# Fitting a Minibinder to a Fructobacillus UPF0237 Protein

A methionine lay at the centre of the binding site, offering its backbone to a strand of the binder and its side chain to a helix. It belonged to the target, UPF0237 protein FPFC_010630 from Fructobacillus, here paired with a 71-residue minibinder. All structures and changes in binding were computed by a predictive model rather than measured.

Target sequence, possibly one domain of the protein: MIKAVVTVVGQDQTGIVAGIATTLAKHGVNILDMSQTIMSETFTMSMLVALDAADSFDDIYAAVKEEGARLGVTVHVQRQEIFDTMAHI

Starting binder sequence: GPPPEEQSATARFSPDRQRVTIRFPDREVTRTRDEILRMADTGSYRREFPDYPRTARQLIEGLAVVLRMQQ

The predicted pose of the binder on its target:
Amino acid sequence: MIKAVVTVVGQDQTGIVAGIATTLAKHGVNILDMSQTIMSETFTMSMLVALDAADSFDDIYAAVKEEGARLGVTVHVQRQEIFDTMAHI
Amino acid sequence: GPPPEEQSATARFSPDRQRVTIRFPDREVTRTRDEILRMADTGSYRREFPDYPRTARQLIEGLAVVLRMQQ
């Protein structure tokens, strides 16, 4: 399991969260938390997500960036260092 | 006058993903999956969160997608 932060910035319009969430869910990505701010006409959002390490991170990144481009927003995905390398302790 | 120029909201899923805690600057509420789906389907989030119309719309519509796809 890999955690990542999805950051979205762009002009506010209908359907930004729904579109990004749909794309993530289609790739088996779980959304854990989200935080959004709309300031004037600018939409910003951060999402904490969990993704299966067996799925390609690059494919997920490309898909969500493409969806962001369709919505007129810039999307960035940053993997967090995760410490779920447990053997039995 | 118009709504505040800055509107913010956060959402956190419960571990079983059957409830979501939604926080706006001046209030925090927890809603069930069914309540969120109903708010999205009927648009009642506009009446539930009248002080945060833009962030409530984005959040509730997005949460409904997540909840429907994660059955």
């Amino acid at each position: 399991m890999i955690k990542a932060v999805v950051t979205v910035v762009g002009q506010d319009q209908t359907g930004i969260v729904a579109g990004i969430a749909t794309t993530l869910a289609k790739h088996g990505v779980n959304i854990l938390d989200m935080s959004q701010t709309i300031m004037s006409e600018t939409f910003t959002m951060s999402m904490l997500v969990a993704l299966d390490a067996a799925d390609s991170f690059d494919d997920i990144y490309a898909a969500v960036k493409e969806e962001g481009a369709r919505l007129g927003v810039t999307v960035h995905v940053q993997r967090q260092e995760i410490f779920d390398t447990m053997a039995h302790i | 006058g118009p709504p505040p120029e800055e509107q913010s909201a956060t959402a956190r899923f419960s571990p079983d993903r059957q409830r979501v805690t939604i926080r706006f600057p001046d209030r925090e509420v927890t809603r069930t999956r069914d309540e969120i789906l109903r708010m999205a389907d009927t648009g009642s989030y506009r009446r539930e969160f009248p002080d945060y119309p833009r962030t409530a719309r984005q959040l509730i519509e997005g949460l409904a997608v997540v909840l429907r796809m994660q059955q």

The binder's first strand paired with the target through backbone hydrogen bonds from Gln7, Ala9, Ala11 and Phe13 to target Ile38, Gln36, Met34 and Leu32, respectively. The binder's third helix rested Leu59 and Leu63 on target Met34, and also reached the target's Asp12 loop and the helix following it. Each variant was made from the running best, initially this design, and its substitutions were kept only where stated.

## The paired strand and its surroundings

The first variant carried Arg17Leu, in a binder loop where the arginine had hydrogen-bonded to the backbone of target Ile31. According to the model, the substitution probably lowered affinity. Leucine found no lasting contact, and its inability to donate a side-chain hydrogen bond was the likely cost.

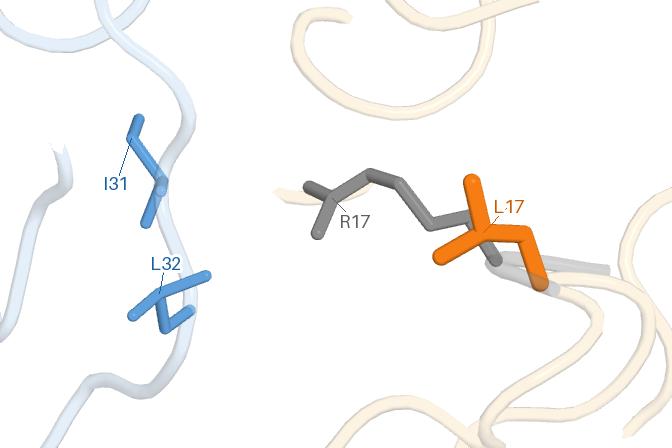
Arg17Leu beside target Ile31 and Leu32, with the old side chain in gray, the new in orange and target residues in blue. The close-ups each come from a single predicted structure, whose polar contacts are dashed; the description keeps to bonds found in a majority of the models.

Glu6Trp + Leu59Thr changed a strand glutamate that lay against target Thr37 and Met39, and a helix leucine that covered target Met34. The target was predicted to be engaged less well than by the running best. The variant could not be placed reliably, so its contacts were unknown. A small polar threonine may have covered methionine poorly, although the bulky tryptophan could equally have been responsible.

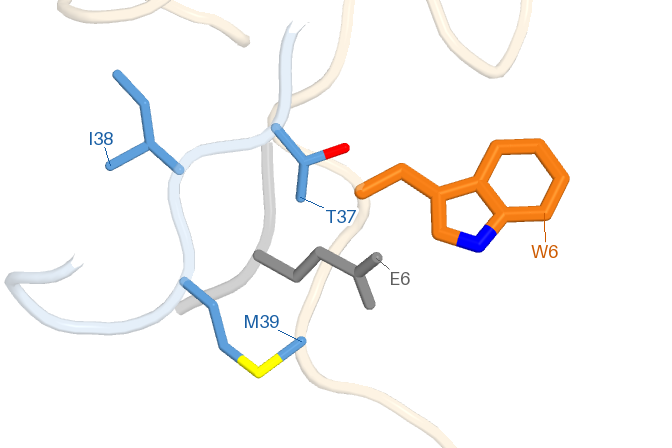
Glu6Trp, laid onto the earlier design's pose, near target Thr37, Ile38 and Met39.

Glu6Tyr + Arg12Met replaced the same glutamate along with a strand arginine that formed a salt bridge with target Asp33. In the prediction, this binder underperformed the running best. Tyr6 made no consistent contact, Met12 still touched target Asp33, and binder Thr10 gained a hydrogen bond to target Ser35. Losing the charge pair was a plausible cause, but could not be separated from the change at position 6.

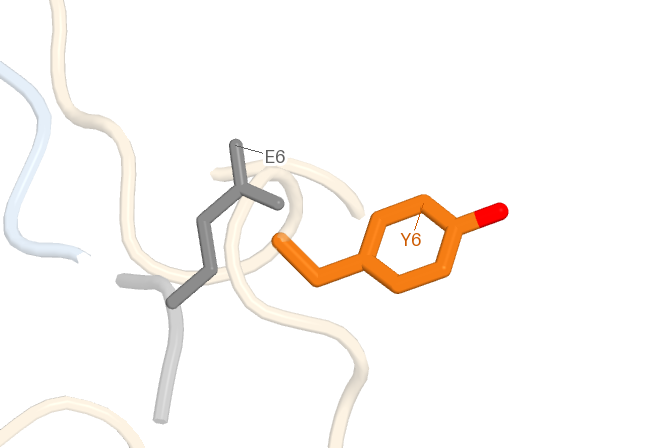
Glu6Tyr, with the old binder laid onto the new pose and no target residue near enough to draw.

Ser8Thr added a methyl group to a strand residue resting against target Thr37. The computed verdict was an impaired binder. Yet Thr8 hydrogen-bonded to target Thr37, and binder Thr55 gained a backbone hydrogen bond to target Gln36, so the contacts did not explain the decline.

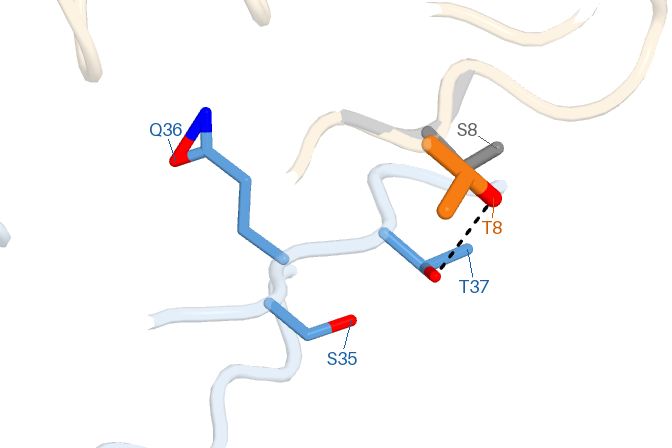
Ser8Thr opposite target Ser35, Gln36 and Thr37.

## The face of the third helix

Arg54Glu reversed the charge of a helix residue that formed a salt bridge with target Asp12, leaned on Ile38 and hydrogen-bonded to the backbone of Ser40. The model indicated that affinity probably fell, and it offered no dependable arrangement of the complex. A carboxylate near target Asp12 would be expected to turn attraction into repulsion.

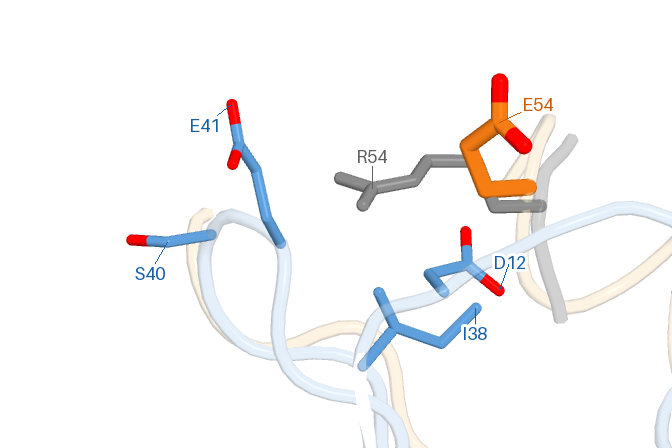
Arg54Glu with target Asp12, Ile38, Ser40 and Glu41.

Met69Glu + Gln70Leu altered the end of the helix and the residue beyond it. The methionine had lain across target Thr22, Ala25 and Lys26, while the glutamine only grazed target Val29, Asn30 and Ile31. Modelled engagement was worse than with the running best. Glu69 retained only target Ala25, and Leu70 had no stable partner. Reduced packing against the target helix may have mattered, but so may the loss of the glutamine.

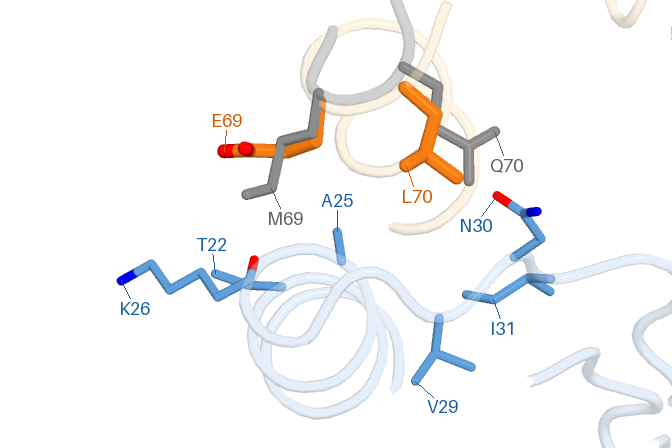
Met69Glu + Gln70Leu near target Thr22, Ala25, Lys26, Val29, Asn30 and Ile31.

Gln58Ser shortened a well-connected helix residue. The glutamine had hydrogen-bonded to target Asp12 and to the backbone of Gln13, Ile16 and Val17, while nestling against Val17 and Phe43. The resulting binder was predicted to fall short of the running best. Ser58 bonded instead to target Gln36, as did the backbone of binder Thr55. Serine presumably lacked the reach to serve the target loop, where glutamine's amide could both donate and accept hydrogen bonds.

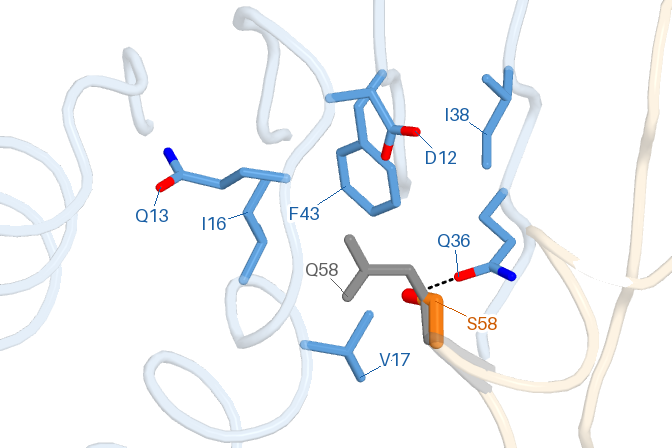
Gln58Ser among target Asp12, Gln13, Ile16, Val17, Gln36 and Phe43.

Gln7Asn + Thr55Leu changed a strand residue paired with target Ile38 and a helix residue touching target Gln36 and Ile38. The prediction was an impaired binder. Both positions kept their contacts, and new hydrogen bonds joined Asn7 to the target Ile38 backbone, the Leu55 backbone to target Gln36, and binder Ser8 to target Thr37. However, binder Glu6 came away from target Thr37 and Met39. The strand may have shifted unfavorably, though the contacts gave no clear cause.

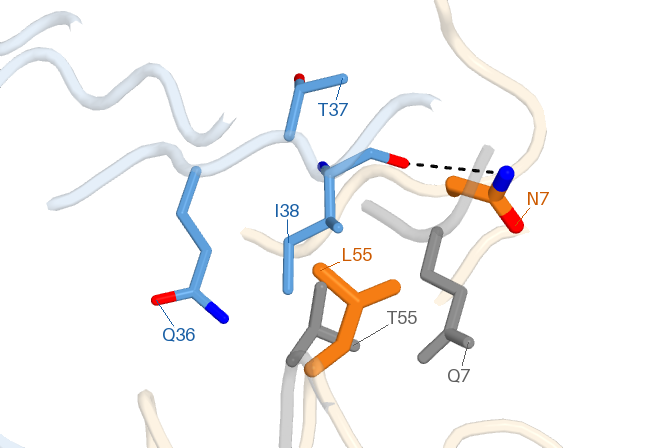
Gln7Asn + Thr55Leu beside target Gln36, Thr37 and Ile38.

Glu6Asn + Val65Ala replaced the glutamate beside target Thr37 and Met39, and trimmed a helix valine that met target Ala18, Ala21 and Thr22. According to the model, the pair probably raised affinity greatly, and this variant became the running best. Asn6 only brushed target Ile38, Ala65 touched only target Ala18, and binder Ser8 lost its packing against target Thr37. These sparser contacts did not account for the gain. Alanine may have let the helices settle together more comfortably, or removing the negative charge may have helped; neither substitution was tested alone.

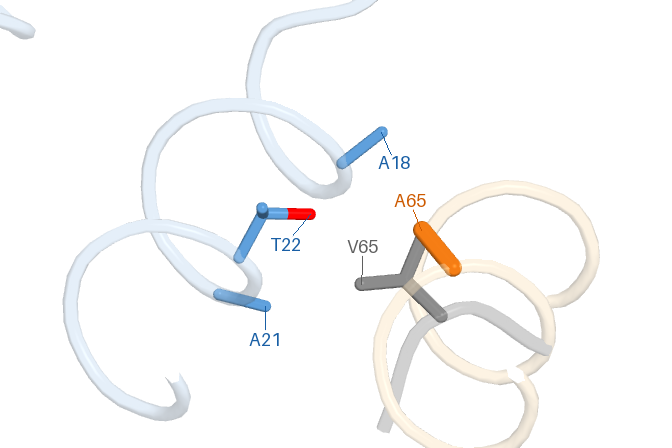
Val65Ala facing target Ala18, Ala21 and Thr22.

## The strand and helix side by side

On this new background, Ala9Tyr + Gln58Leu enlarged the strand residue paired with target Gln36 and removed the amide bonded to the target's Asp12 loop. The target was predicted to be engaged far worse than by the running best. Tyr9 kept the backbone pairing and added a hydrogen bond and packing with target Gln36, while Leu58 lay against target Asp12, Ile38 and Phe43. Binder Val66 reached target Ile31, and binder Thr55 left target Gln36. As with serine at position 58, the lost loop hydrogen bonds were the likely problem, although crowding by tyrosine remained possible.

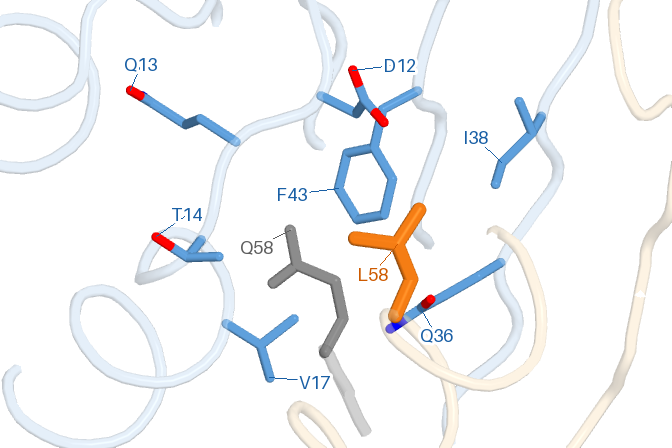
Gln58Leu among target Asp12, Gln13, Val17, Ile38 and Phe43.

Glu5Ala + Met69Glu removed a loop glutamate that skimmed target Ile38 and Ser40, and again replaced the methionine lying on target Thr22, Ala25 and Lys26. In the model, the binder roughly matched the running best, which was retained. Ala5 made no persistent contact, while Glu69 touched target Ala25 and Lys26. Methionine thus appeared dispensable here, perhaps because glutamate now reached the lysine.

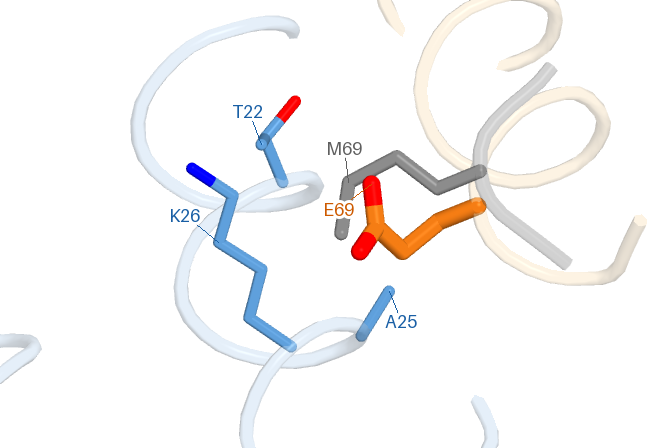
Met69Glu against target Thr22, Ala25 and Lys26.

Glu61Trp placed a large aromatic ring at a helix position that had only lightly touched target Thr14 and Ala18. The computed verdict was a severely impaired binder. Tryptophan did rest on target Thr14, so the contacts alone offered no explanation. Its bulk may have hindered the seating of the helix beside the target loop.

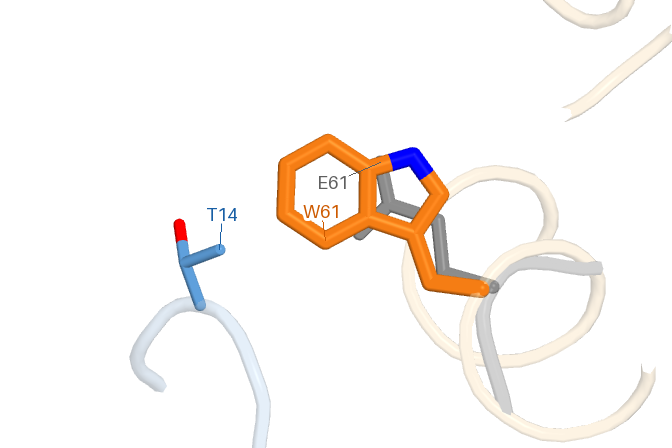
Glu61Trp next to target Thr14.

Thr10Arg lengthened a strand residue lying against target Ser35. The model suggested that affinity was probably unchanged. Arg10 kept that contact and formed a salt bridge with target Asp33, but binder Arg12 lost its packing on the same aspartate. The arginines may have been sharing one partner, with little net benefit.

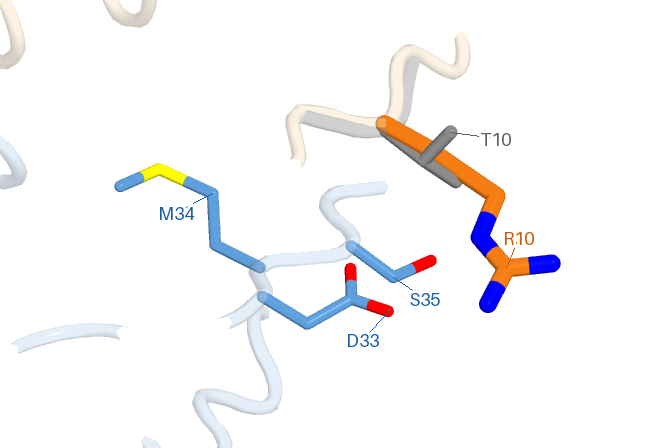
Thr10Arg opposite target Asp33, Met34 and Ser35.

Arg57Val + Ala65Leu changed two helix residues, an arginine that scarcely reached target Thr14 and the alanine against target Ala18. Predicted engagement was far poorer than with the running best. Val57 had no regular partner, Leu65 still touched only target Ala18, and binder Ser8 regained its packing with target Thr37. The result fitted a preference for a small residue at position 65, although valine, a poorer helix former than arginine, could also have done harm at 57.

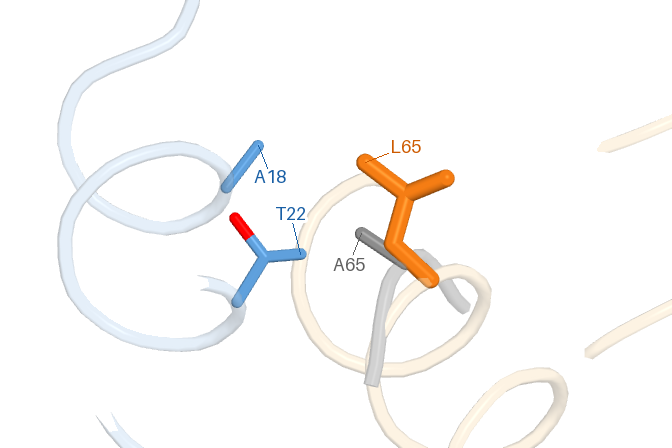
Ala65Leu facing target Ala18 and Thr22.

## The flanks of the site

Arg17Tyr + Arg54Tyr replaced arginines on opposite flanks. Arg17 had touched target Asn30 and bonded to the Ile31 backbone, while Arg54 had engaged target Asp12, Ile38 and Ser40. The binder was computed to underperform the running best by a wide margin, and its placement was uncertain. Each position had already responded poorly to a single substitution, suggesting that both suited arginine's long, positively charged hydrogen-bond donor.

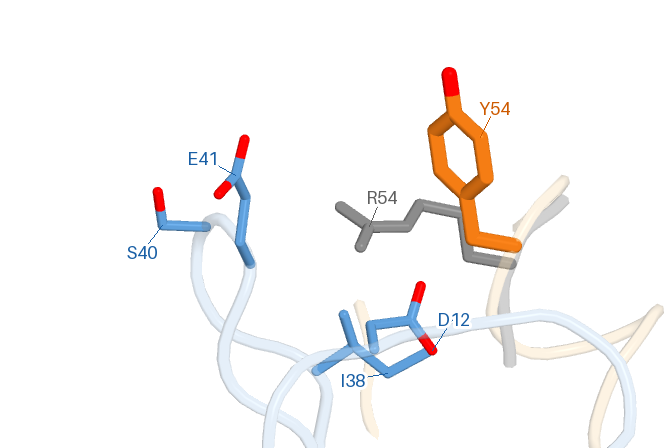
Arg54Tyr with target Asp12, Ile38, Ser40 and Glu41.

Ser8Thr + Thr10Arg combined two earlier strand substitutions. In the running best, Ser8 only grazed target Gln36 and Thr37, and Thr10 rested on target Ser35. The prediction was an equivalent binder. Thr8 hydrogen-bonded to target Thr37, and Arg10 formed a salt bridge with target Asp33 while still touching Ser35. Extra polar contacts here may have done little more than replace interactions with water.

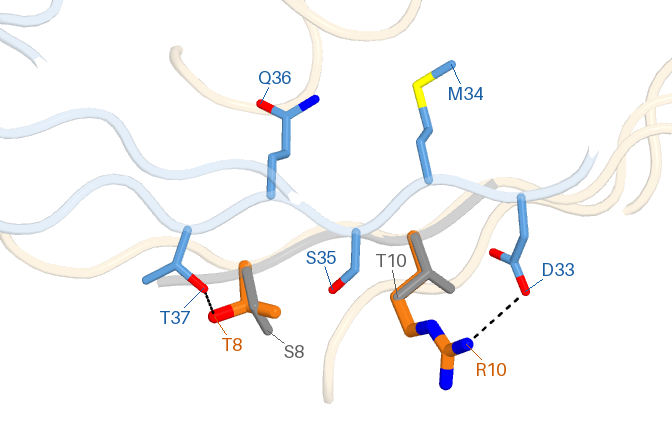
Ser8Thr + Thr10Arg along the target strand from Asp33 to Thr37.

Val66Thr exchanged a methyl group for a hydroxyl on a helix residue touching target Ala21. According to the model, it probably boosted affinity, and the variant became the running best. Thr66 lay against target Ile31 instead. Threonine may have kept a useful branched shape while better suiting a partly exposed position, though no hydrogen bond from it to the target appeared.

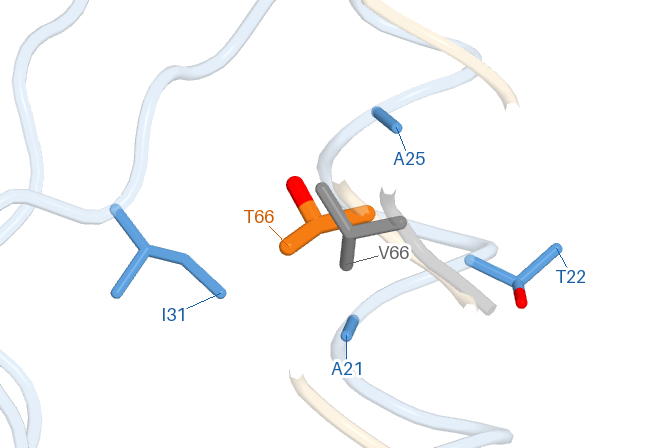
Val66Thr near target Ala21, Thr22, Ala25 and Ile31.

## The whole interface

The best design overall carried Glu6Asn + Val65Ala + Val66Thr. It was predicted to bind far better than the starting design, with a confidently modelled interface.

Final binder sequence: GPPPENQSATARFSPDRQRVTIRFPDREVTRTRDEILRMADTGSYRREFPDYPRTARQLIEGLAATLRMQQ

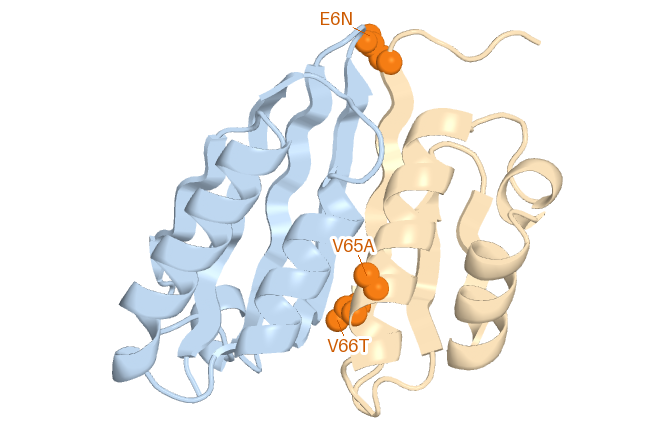
The final complex, with the target in pale blue, the binder in pale orange and side chains that differ from the start as orange spheres.

The predictions favored a binder that paired its backbone with the target strand through positions 7, 9, 11 and 13, and covered target Met34 with Leu59. The clearest side-chain preferences were glutamine at 58 to hydrogen-bond with the target's Asp12 loop, arginine at 54 to complement that aspartate, and arginine at 17 to reach the target Ile31 backbone. Threonine was preferred to valine at 66. Less directly, paired substitutions supported arginine at 12, asparagine at 6 and a small alanine at 65, while methionine at 69 was replaceable in one setting.

The predictions argued against a negative charge at binder position 54, loss of the amide at 58, tryptophan at 61 and, more tentatively, bulky residues at 6 and 65. Additional polar contacts from positions 8 and 10 brought no predicted benefit.